# An antibody Fv against an EfeO-type cupredoxin-like domain

The target is an EfeO-type cupredoxin-like domain-containing protein from Ascidiaceihabitans, and the sequence used may cover just one domain of it.

Target: MLRKIACLAAVAGAFISTPTYAAEHNILVLPTAYFPQTSYVSAGDTLEFANSSLETITVTSVDGEWTTGPLGPEQSATIVVTAGMSRDFIHEGVTDENGDPAVTGIIEFGSAPLK

Starting antibody: VH: QVQLVESGPGRVKPSQTLSLTCTVSGDSIGSSKYQWNWIRQPAGKELEWIGRIVRTGRAFYNPSLKSRVTISVDRSKNEFSLTLNSVTAADTAVYFCGRNRDRLDDQYWGQGTLVTVSS VL: AIQMTQSPSTLSASVGDRVTITCRASQDIHSRLAWYQQKPGKAPKLLIYDARFLQSGVPTRFSGSGSGTEFTLTISSLQPDDFASYYCQQYLGTSTFGRGTKVEIK

Predicted starting complex, target first:
Amino acid sequence: MLRKIACLAAVAGAFISTPTYAAEHNILVLPTAYFPQTSYVSAGDTLEFANSSLETITVTSVDGEWTTGPLGPEQSATIVVTAGMSRDFIHEGVTDENGDPAVTGIIEFGSAPLK
Amino acid sequence: QVQLVESGPGRVKPSQTLSLTCTVSGDSIGSSKYQWNWIRQPAGKELEWIGRIVRTGRAFYNPSLKSRVTISVDRSKNEFSLTLNSVTAADTAVYFCGRNRDRLDDQYWGQGTLVTVSS
Amino acid sequence: AIQMTQSPSTLSASVGDRVTITCRASQDIHSRLAWYQQKPGKAPKLLIYDARFLQSGVPTRFSGSGSGTEFTLTISSLQPDDFASYYCQQYLGTSTFGRGTKVEIK
Repeated sequence: MLRKIACLAAVAGAFISTPTYAAEHNILVLPTAYFPQTSYVSAGDTLEFANSSLETITVTSVDGEWTTGPLGPEQSATIVVTAGMSRDFIHEGVTDENGDPAVTGIIEFGSAPLK
Repeated sequence: QVQLVESGPGRVKPSQTLSLTCTVSGDSIGSSKYQWNWIRQPAGKELEWIGRIVRTGRAFYNPSLKSRVTISVDRSKNEFSLTLNSVTAADTAVYFCGRNRDRLDDQYWGQGTLVTVSS
Repeated sequence: AIQMTQSPSTLSASVGDRVTITCRASQDIHSRLAWYQQKPGKAPKLLIYDARFLQSGVPTRFSGSGSGTEFTLTISSLQPDDFASYYCQQYLGTSTFGRGTKVEIK
């Protein structure tokens, strides 16, 4: 609701992204989780990672292909979805007692399961 | 042209360590696009995924093998390696190295190398 | 670990037959499933990735379907080159292959 196309003055903005071809997906970055944990996307969509914690969190793909860089509290970053992108992401440097990633999220191509 | 070639001993004695190396040409292991895999297949049996490693050094292993397996990368030689400890006859198989993207497209496999565990 | 149940283990068929092979995952793997063809003495060849996408160079008689836990590989009209073994692979996190299906000439 707060997010609005502020540059309305750019009537000549023919290259402003149109909602008809690309979806924006919002992902809350929480201290111990992503919400939603699984995002269903198409190539050309965007993912907006918004840090809703009081700590600085870096979101990175498991393989290091892409990253938001450090996100401070209330900060956000956008990642463009590509057809070949790494689809599993983690809180960088946050591991469980076994050394495995403690906080993981998933990107899937296609539509969410019914409901 | 991308090529992956497995190398290592063809025979290993029981209880010893199996070590294999995959030499990569035509591509860089430092690329963030690819995952680097080891897969094996005993004669006449199904494929078994051993594990994979990505450019950050993070590795993922088959849980049934995790206690005995290590996969590592040598970027300076453009190679990745498999170490499997405490082998038995059940570890006799053709070992393949492979490269793929996250979606498993853009795959290359090595030709495979037979490793026999015998006295 | 995610287990894969592949059926049938062996299938006898004639050229021209429609062939269907199934894989069931022990938990939801979304669409993270691939299908492979393997001939004796060769490395496996990728046919289908992400459950339904045909790999480049693979004939269109091959198709894949399913999501979640149930997946199917279909060969619409079996050709002589299609007598081989077929494997599914799940790749959500770690990876598991199905036990394979050998497609034999009837």

The site spans strands carrying target Y40, D88, I90 and I106 to E108, along with loops at V62 to E65, A83 to R87 and N98 to P101. Antibody residues are prefixed HC (heavy chain) or LC (light chain), and all others belong to the target. Numbering is sequential along each chain.

All structures and changes in binding come from computation, not experiment. Each candidate is built from and compared with the reference, the best design so far, which is initially the starting antibody.

## The loops around target R87

The first candidate carries LC D50W, replacing a CDR-L2 aspartate that forms a salt bridge with R87. It ranks far lower, and the model cannot place it reliably. Tryptophan cannot pair with the arginine's charge, and its bulk may also be hard to accommodate.

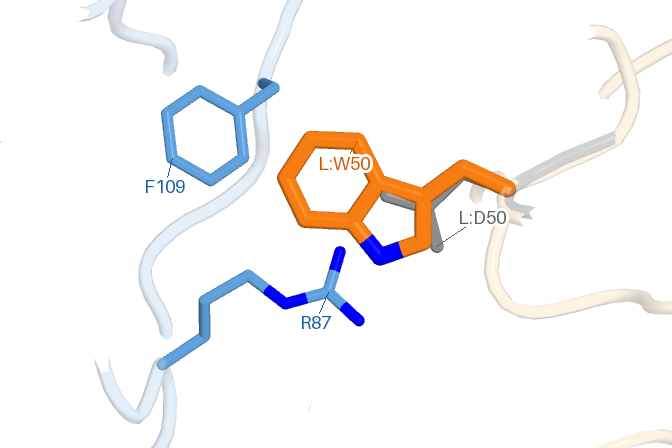
LC D50W superposed on the reference pose near target R87 and F109, with the old side chain gray, the new one orange and the target blue. Only one of the repeated predictions is pictured each time, with dashes for its possible hydrogen bonds; the text goes by what most predictions agree on, which may be fewer bonds.

HC F60H, LC R32T and LC Y91N come together. HC F60 lies against V62, and LC Y91 grazes R87. LC R32 forms salt bridges with D88 and E108, hydrogen-bonds to the I107 backbone, and rests on E108 and the like-charged R87. By the model, this candidate is much less likely to bind, and its pose is uncertain. Losing the two salt bridges is a plausible cause, though no mutation is isolated.

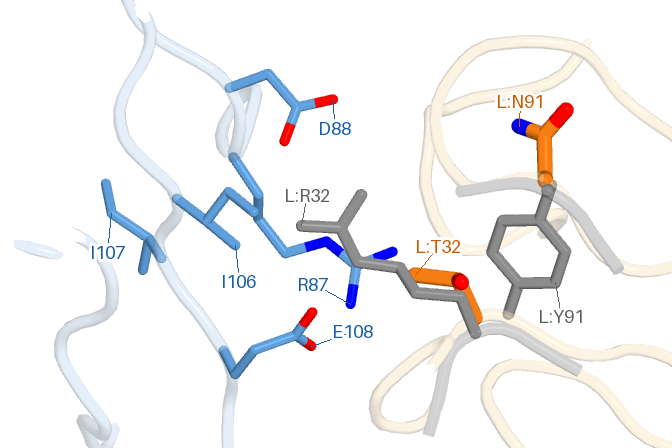
LC R32T and LC Y91N superposed on the reference pose, with target R87, D88, I107 and E108.

Another candidate combines HC R101K, HC D102S and LC S31V. HC R101 rests on G84, and LC S31 brushes E108. HC D102 lies against S86 and R87, engaging R87 through a salt bridge and a backbone hydrogen bond, but sits near the like-charged D88. The ranking falls steeply, with no dependable pose. Serine may be too short to replace the aspartate, but the other mutations could contribute.

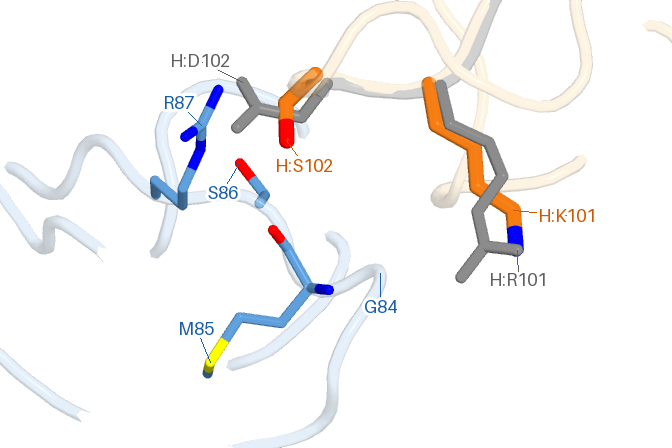
HC D102S and HC R101K superposed on the reference pose, beside target G84 to R87.

HC D102G alone removes the side chain that pairs with R87. This candidate ranks far lower, and its placement is unresolved. Glycine offers no side-chain bonds and makes a loop more flexible, so CDR-H3 probably needs a side chain here to hold on to the target.

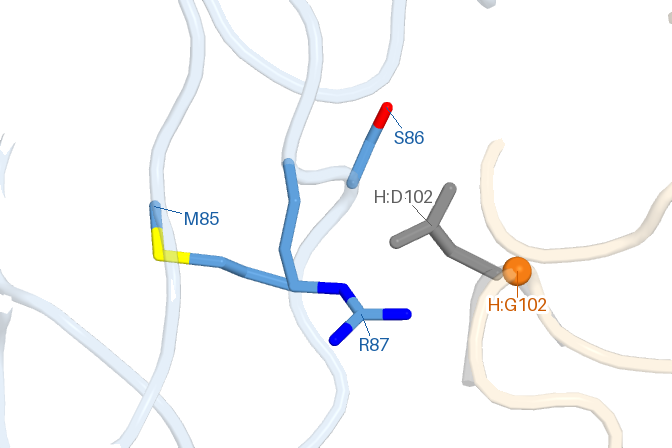
HC D102G superposed on the reference pose, beside target M85, S86 and R87.

## CDR-H2, CDR-H3 and their neighbors

HC R58K alters a CDR-H2 arginine that only skims V62, I90 and P101. The model finds the candidate much less likely to bind and settles on no clear pose. Such light contacts do not explain so large a loss from a mutation that keeps the charge.

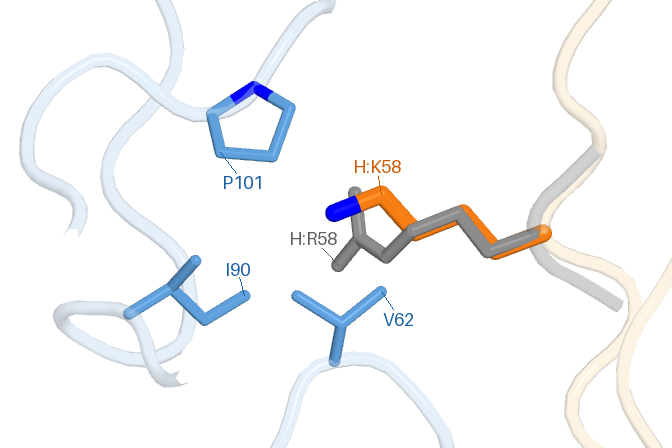
HC R58K superposed on the reference pose, near target V62, I90 and P101.

HC R58N, LC D50N and LC Y91T alter that same arginine, the aspartate paired with R87 and the tyrosine grazing R87. Together they rank far lower, without a trustworthy pose. Asparagine at LC 50 keeps the shape but loses the charge, which may account for part of the drop.

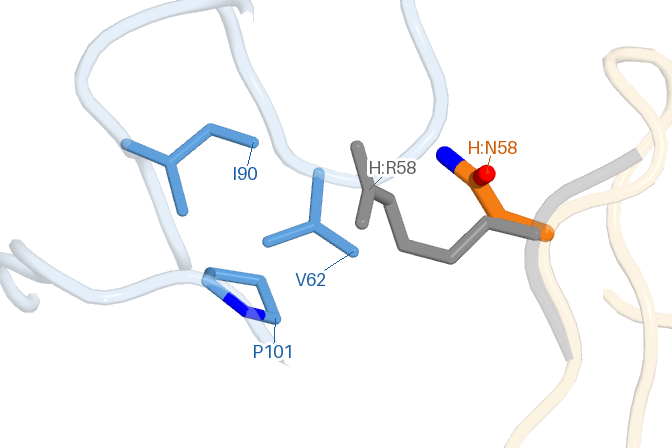
HC R58N superposed on the reference pose, near target V62, I90 and P101.

HC T56S, HC D102N and LC G93L form the next candidate. HC T56 lightly touches V62 to G64, HC D102 pairs with R87, and LC G93 has no lasting contact. The candidate ranks higher and becomes the reference, carrying all three mutations forward.

HC N102 still lies against S86 and hydrogen-bonds to both R87 and its backbone. LC L93 just reaches V62, D88 and T104, while HC S56 makes no persistent contact. HC Q35 gains a hydrogen bond to D63, whereas HC S32 loses its packing on E65 and HC R55 its bond to the G64 backbone. A neutral amide may hold R87 without repelling D88, and leucine adds contact surface, but the credit cannot be divided.

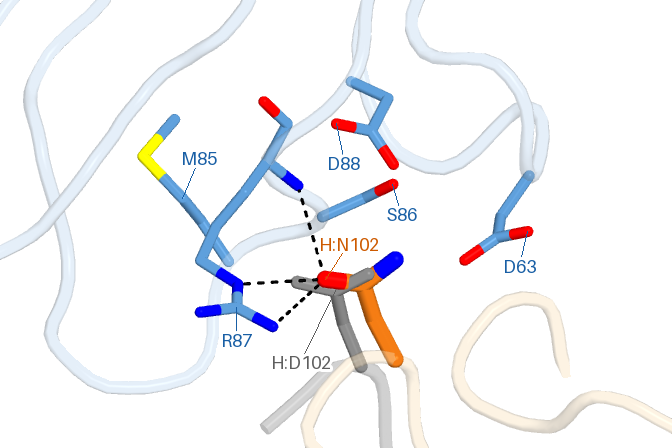
HC D102N with target D63 and M85 to D88.

HC N102Y replaces the asparagine now bonded to R87. Binding becomes much less likely by the model, which cannot position the candidate with confidence. A large ring probably cannot reproduce the amide's short-range hydrogen bonds.

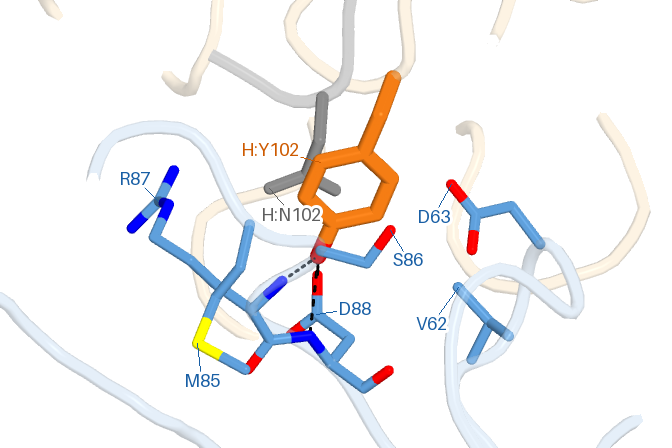
HC N102Y with target V62, D63 and M85 to D88.

HC N102R changes the same asparagine, accompanied by LC S31G and LC Y91W at residues that brush E108 and R87, respectively. This candidate ranks far lower. HC R102 stays against S86 but forms salt bridges with D63 and E65 and bonds to the G84 backbone. Its bonds to R87 are gone, as is the HC Q35 bond to D63, while both LC positions keep their faint contacts. New salt bridges apparently do not make up for releasing R87, although the LC mutations may share responsibility.

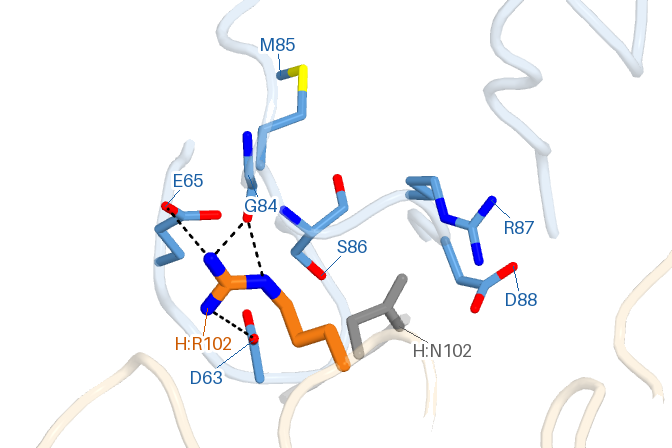
HC N102R with target D63, E65 and G84 to D88.

HC V54L, HC R58Y and LC Y91R are introduced together. HC V54 rests on D63, HC R58 now hydrogen-bonds to the V62 backbone, and LC Y91 grazes R87. The result is a much lower rank and an undetermined pose. Crowding in CDR-H2 or a positive charge beside R87 could each be the cause.

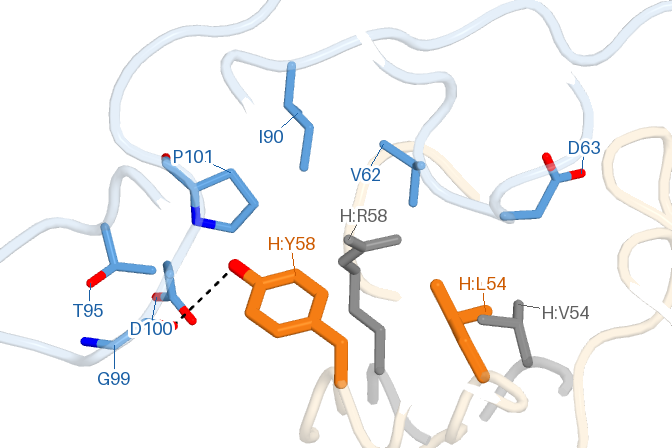
HC R58Y and HC V54L with target V62, D63, I90 and P101.

## The light-chain contacts

LC D50L puts a nonpolar side chain in place of the salt-bridge partner of R87. It ranks lower. Leucine packs against R87, the LC S31 backbone gains a bond to E108, and LC R32 gains one to the R87 backbone. However, HC N102 loses a hydrogen bond to R87, HC Q35 releases D63, and LC H30 no longer packs on E108. Nonpolar contact seems a poor substitute for charge pairing.

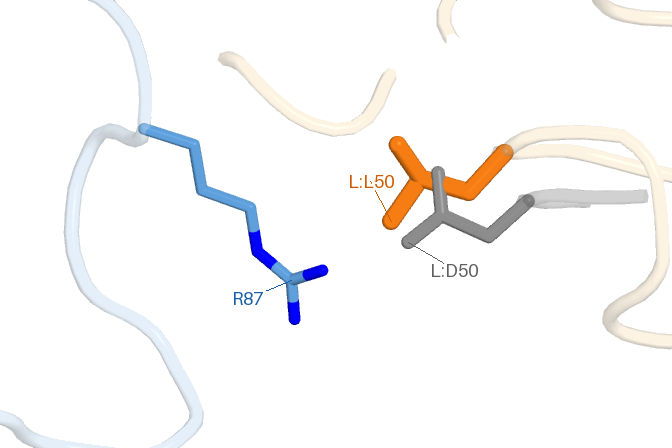
LC D50L beside target R87.

LC D50F replaces the same R87-bound aspartate with an aromatic ring. By the model, it is less likely to bind. The ring lies against R87 and the LC S31 bond appears, but the same three contacts disappear as with leucine. Every replacement tried at LC 50 removes the negative charge, suggesting that the aspartate helps position R87 for its other partners.

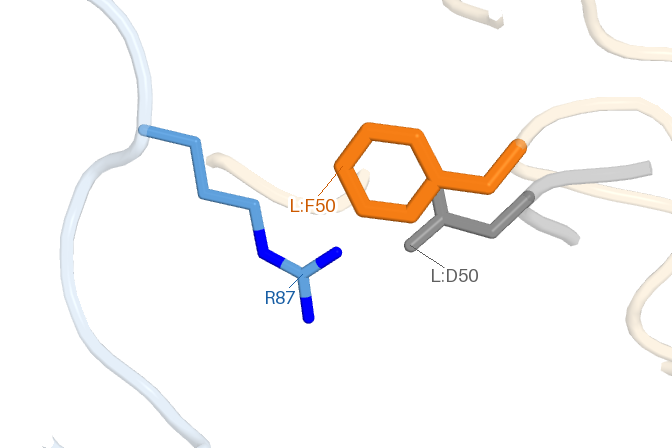
LC D50F beside target R87.

LC L93A shortens the CDR-L3 leucine that just reaches V62, D88 and T104. The candidate ranks lower. Alanine contacts P101 and HC R103 packs on R87, but three hydrogen bonds vanish: HC Q35 to D63, HC R58 to the V62 backbone and HC K66 to the N98 backbone. Leucine's bulk may help seat the antibody despite its light contacts.

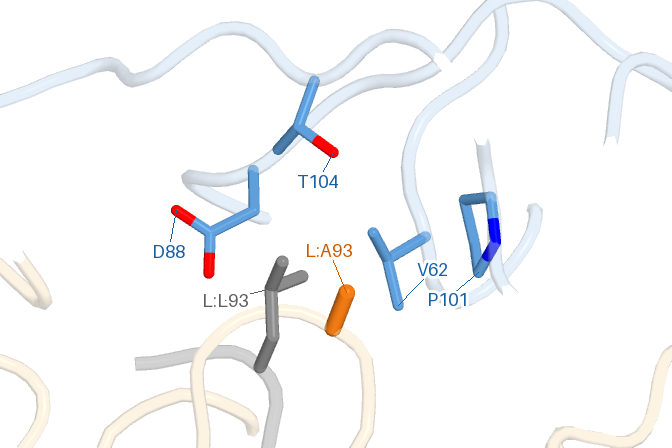
LC L93A with target V62, D88, P101 and T104.

## CDR-H2 and the CDR1 loops

HC R58L replaces the arginine bonded to the V62 backbone. The model rates it more likely to bind, and it becomes the reference. Leucine packs against P101, while the HC Q35 bond to D63 and the HC K66 bond to N98 are lost, so neither appears essential. A compact nonpolar side chain probably suits the surface formed by V62, I90 and P101 better than a long charged one or the other residues tried.

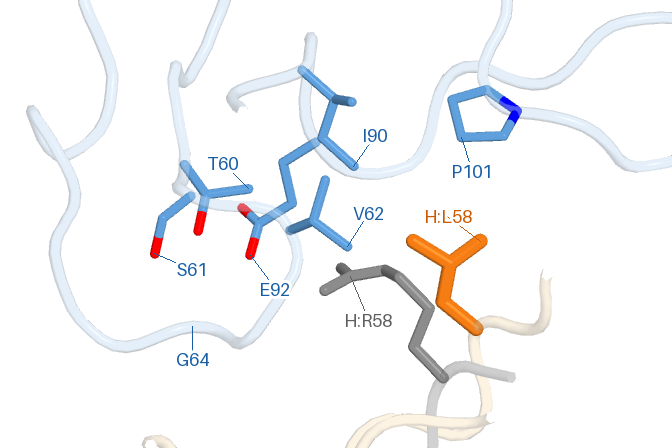
HC R58L with target V62, I90 and P101.

HC S32P, HC N102T and LC R32W are combined. HC S32 skims D63 to E65, HC N102 now hydrogen-bonds to D88 as well as R87, and LC R32 pairs with D88 and E108. This candidate ranks far lower and has no reliable placement. Both polar partners of D88 change at once, and proline may also distort CDR-H1, so the cause cannot be singled out.

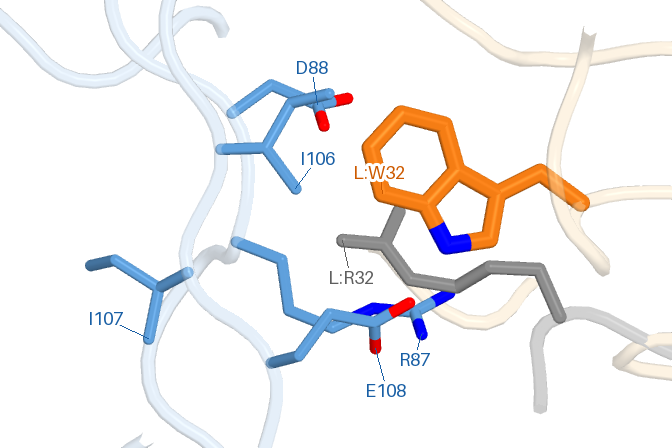
LC R32W with target R87, D88 and I106 to E108.

HC S32M and HC K33Y, at residues lightly touching the D63 loop, accompany LC R32Y at the arginine bridging D88 and E108. The modelled likelihood of binding drops sharply, and the pose is left in doubt. All three candidates lacking LC R32 rank far lower, which suggests that its charge matters, although it is never mutated alone.

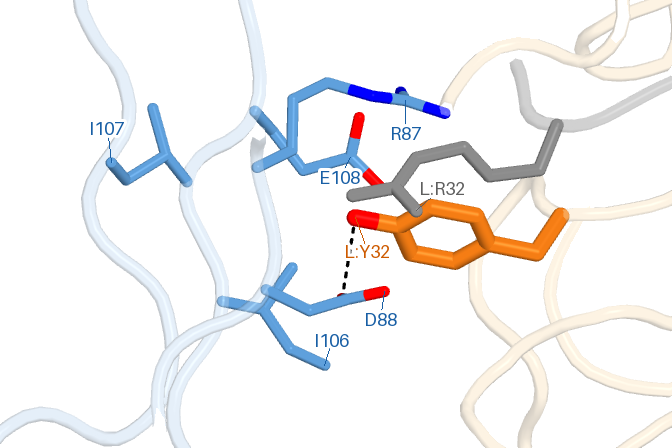
LC R32Y with target R87, D88 and I106 to E108.

HC S32T, HC F60L and HC R103K alter the serine skimming D63 to E65, the phenylalanine lying on V62 and P101, and the arginine bonded to the A83 backbone. The candidate ranks lower. HC T32 keeps the faint contacts, HC L60 packs only on P101, and HC K103 merely brushes A83 and R87. HC L58 shifts from P101 to V62, HC K66 regains its N98 bond, and LC H30 meets I106. The lost A83 bond and the smaller side chain at HC 60 are both plausible causes.

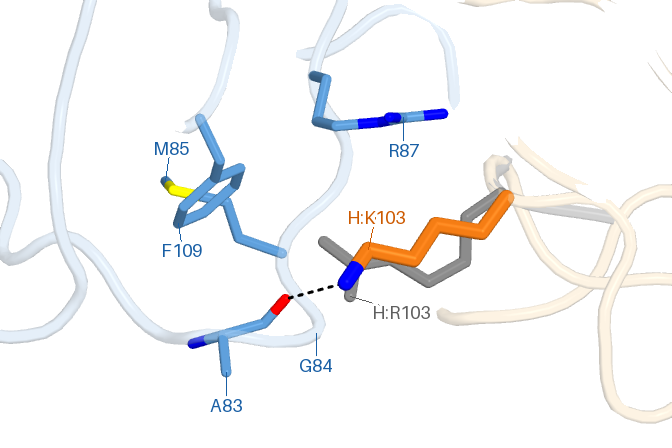
HC R103K with target A83 to M85, R87 and F109.

## The interface as a whole

The best design carries HC T56S, HC R58L, HC D102N and LC G93L. It ranks far higher than the starting antibody, and its predicted interface is moderately confident.

Final antibody: VH: QVQLVESGPGRVKPSQTLSLTCTVSGDSIGSSKYQWNWIRQPAGKELEWIGRIVRSGLAFYNPSLKSRVTISVDRSKNEFSLTLNSVTAADTAVYFCGRNRNRLDDQYWGQGTLVTVSS VL: AIQMTQSPSTLSASVGDRVTITCRASQDIHSRLAWYQQKPGKAPKLLIYDARFLQSGVPTRFSGSGSGTEFTLTISSLQPDDFASYYCQQYLLTSTFGRGTKVEIK

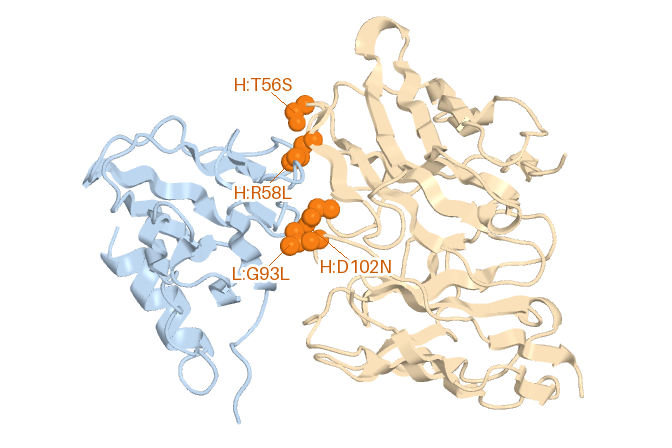
The final complex, with the target pale blue, the antibody pale orange and the side chains that differ from the start as orange spheres.

The predictions favor complementary polar partners for R87, D88 and E108. LC 50 is best as an aspartate paired with R87. HC 102 suits a medium-sized polar residue, with asparagine bonding to both R87 and D88. Arginine at LC 32 bridges D88 and E108, though its support comes only from combined mutations.

Around V62 and P101, they favor nonpolar packing from leucine at HC 58, alongside the retained HC V54 and HC F60. Leucine is also preferred to alanine at LC 93, against D88. The remaining contacts are less well tested: HC R101 and HC R103 bond to the G84 and A83 backbones, HC K66 pairs with D100, and LC H30 rests on E108.

The predictions argue against nonpolar or aromatic residues at LC 50, glycine or bulky residues at HC 102, and lysine at HC 58. Removing the positive charge at LC 32 is probably best avoided too.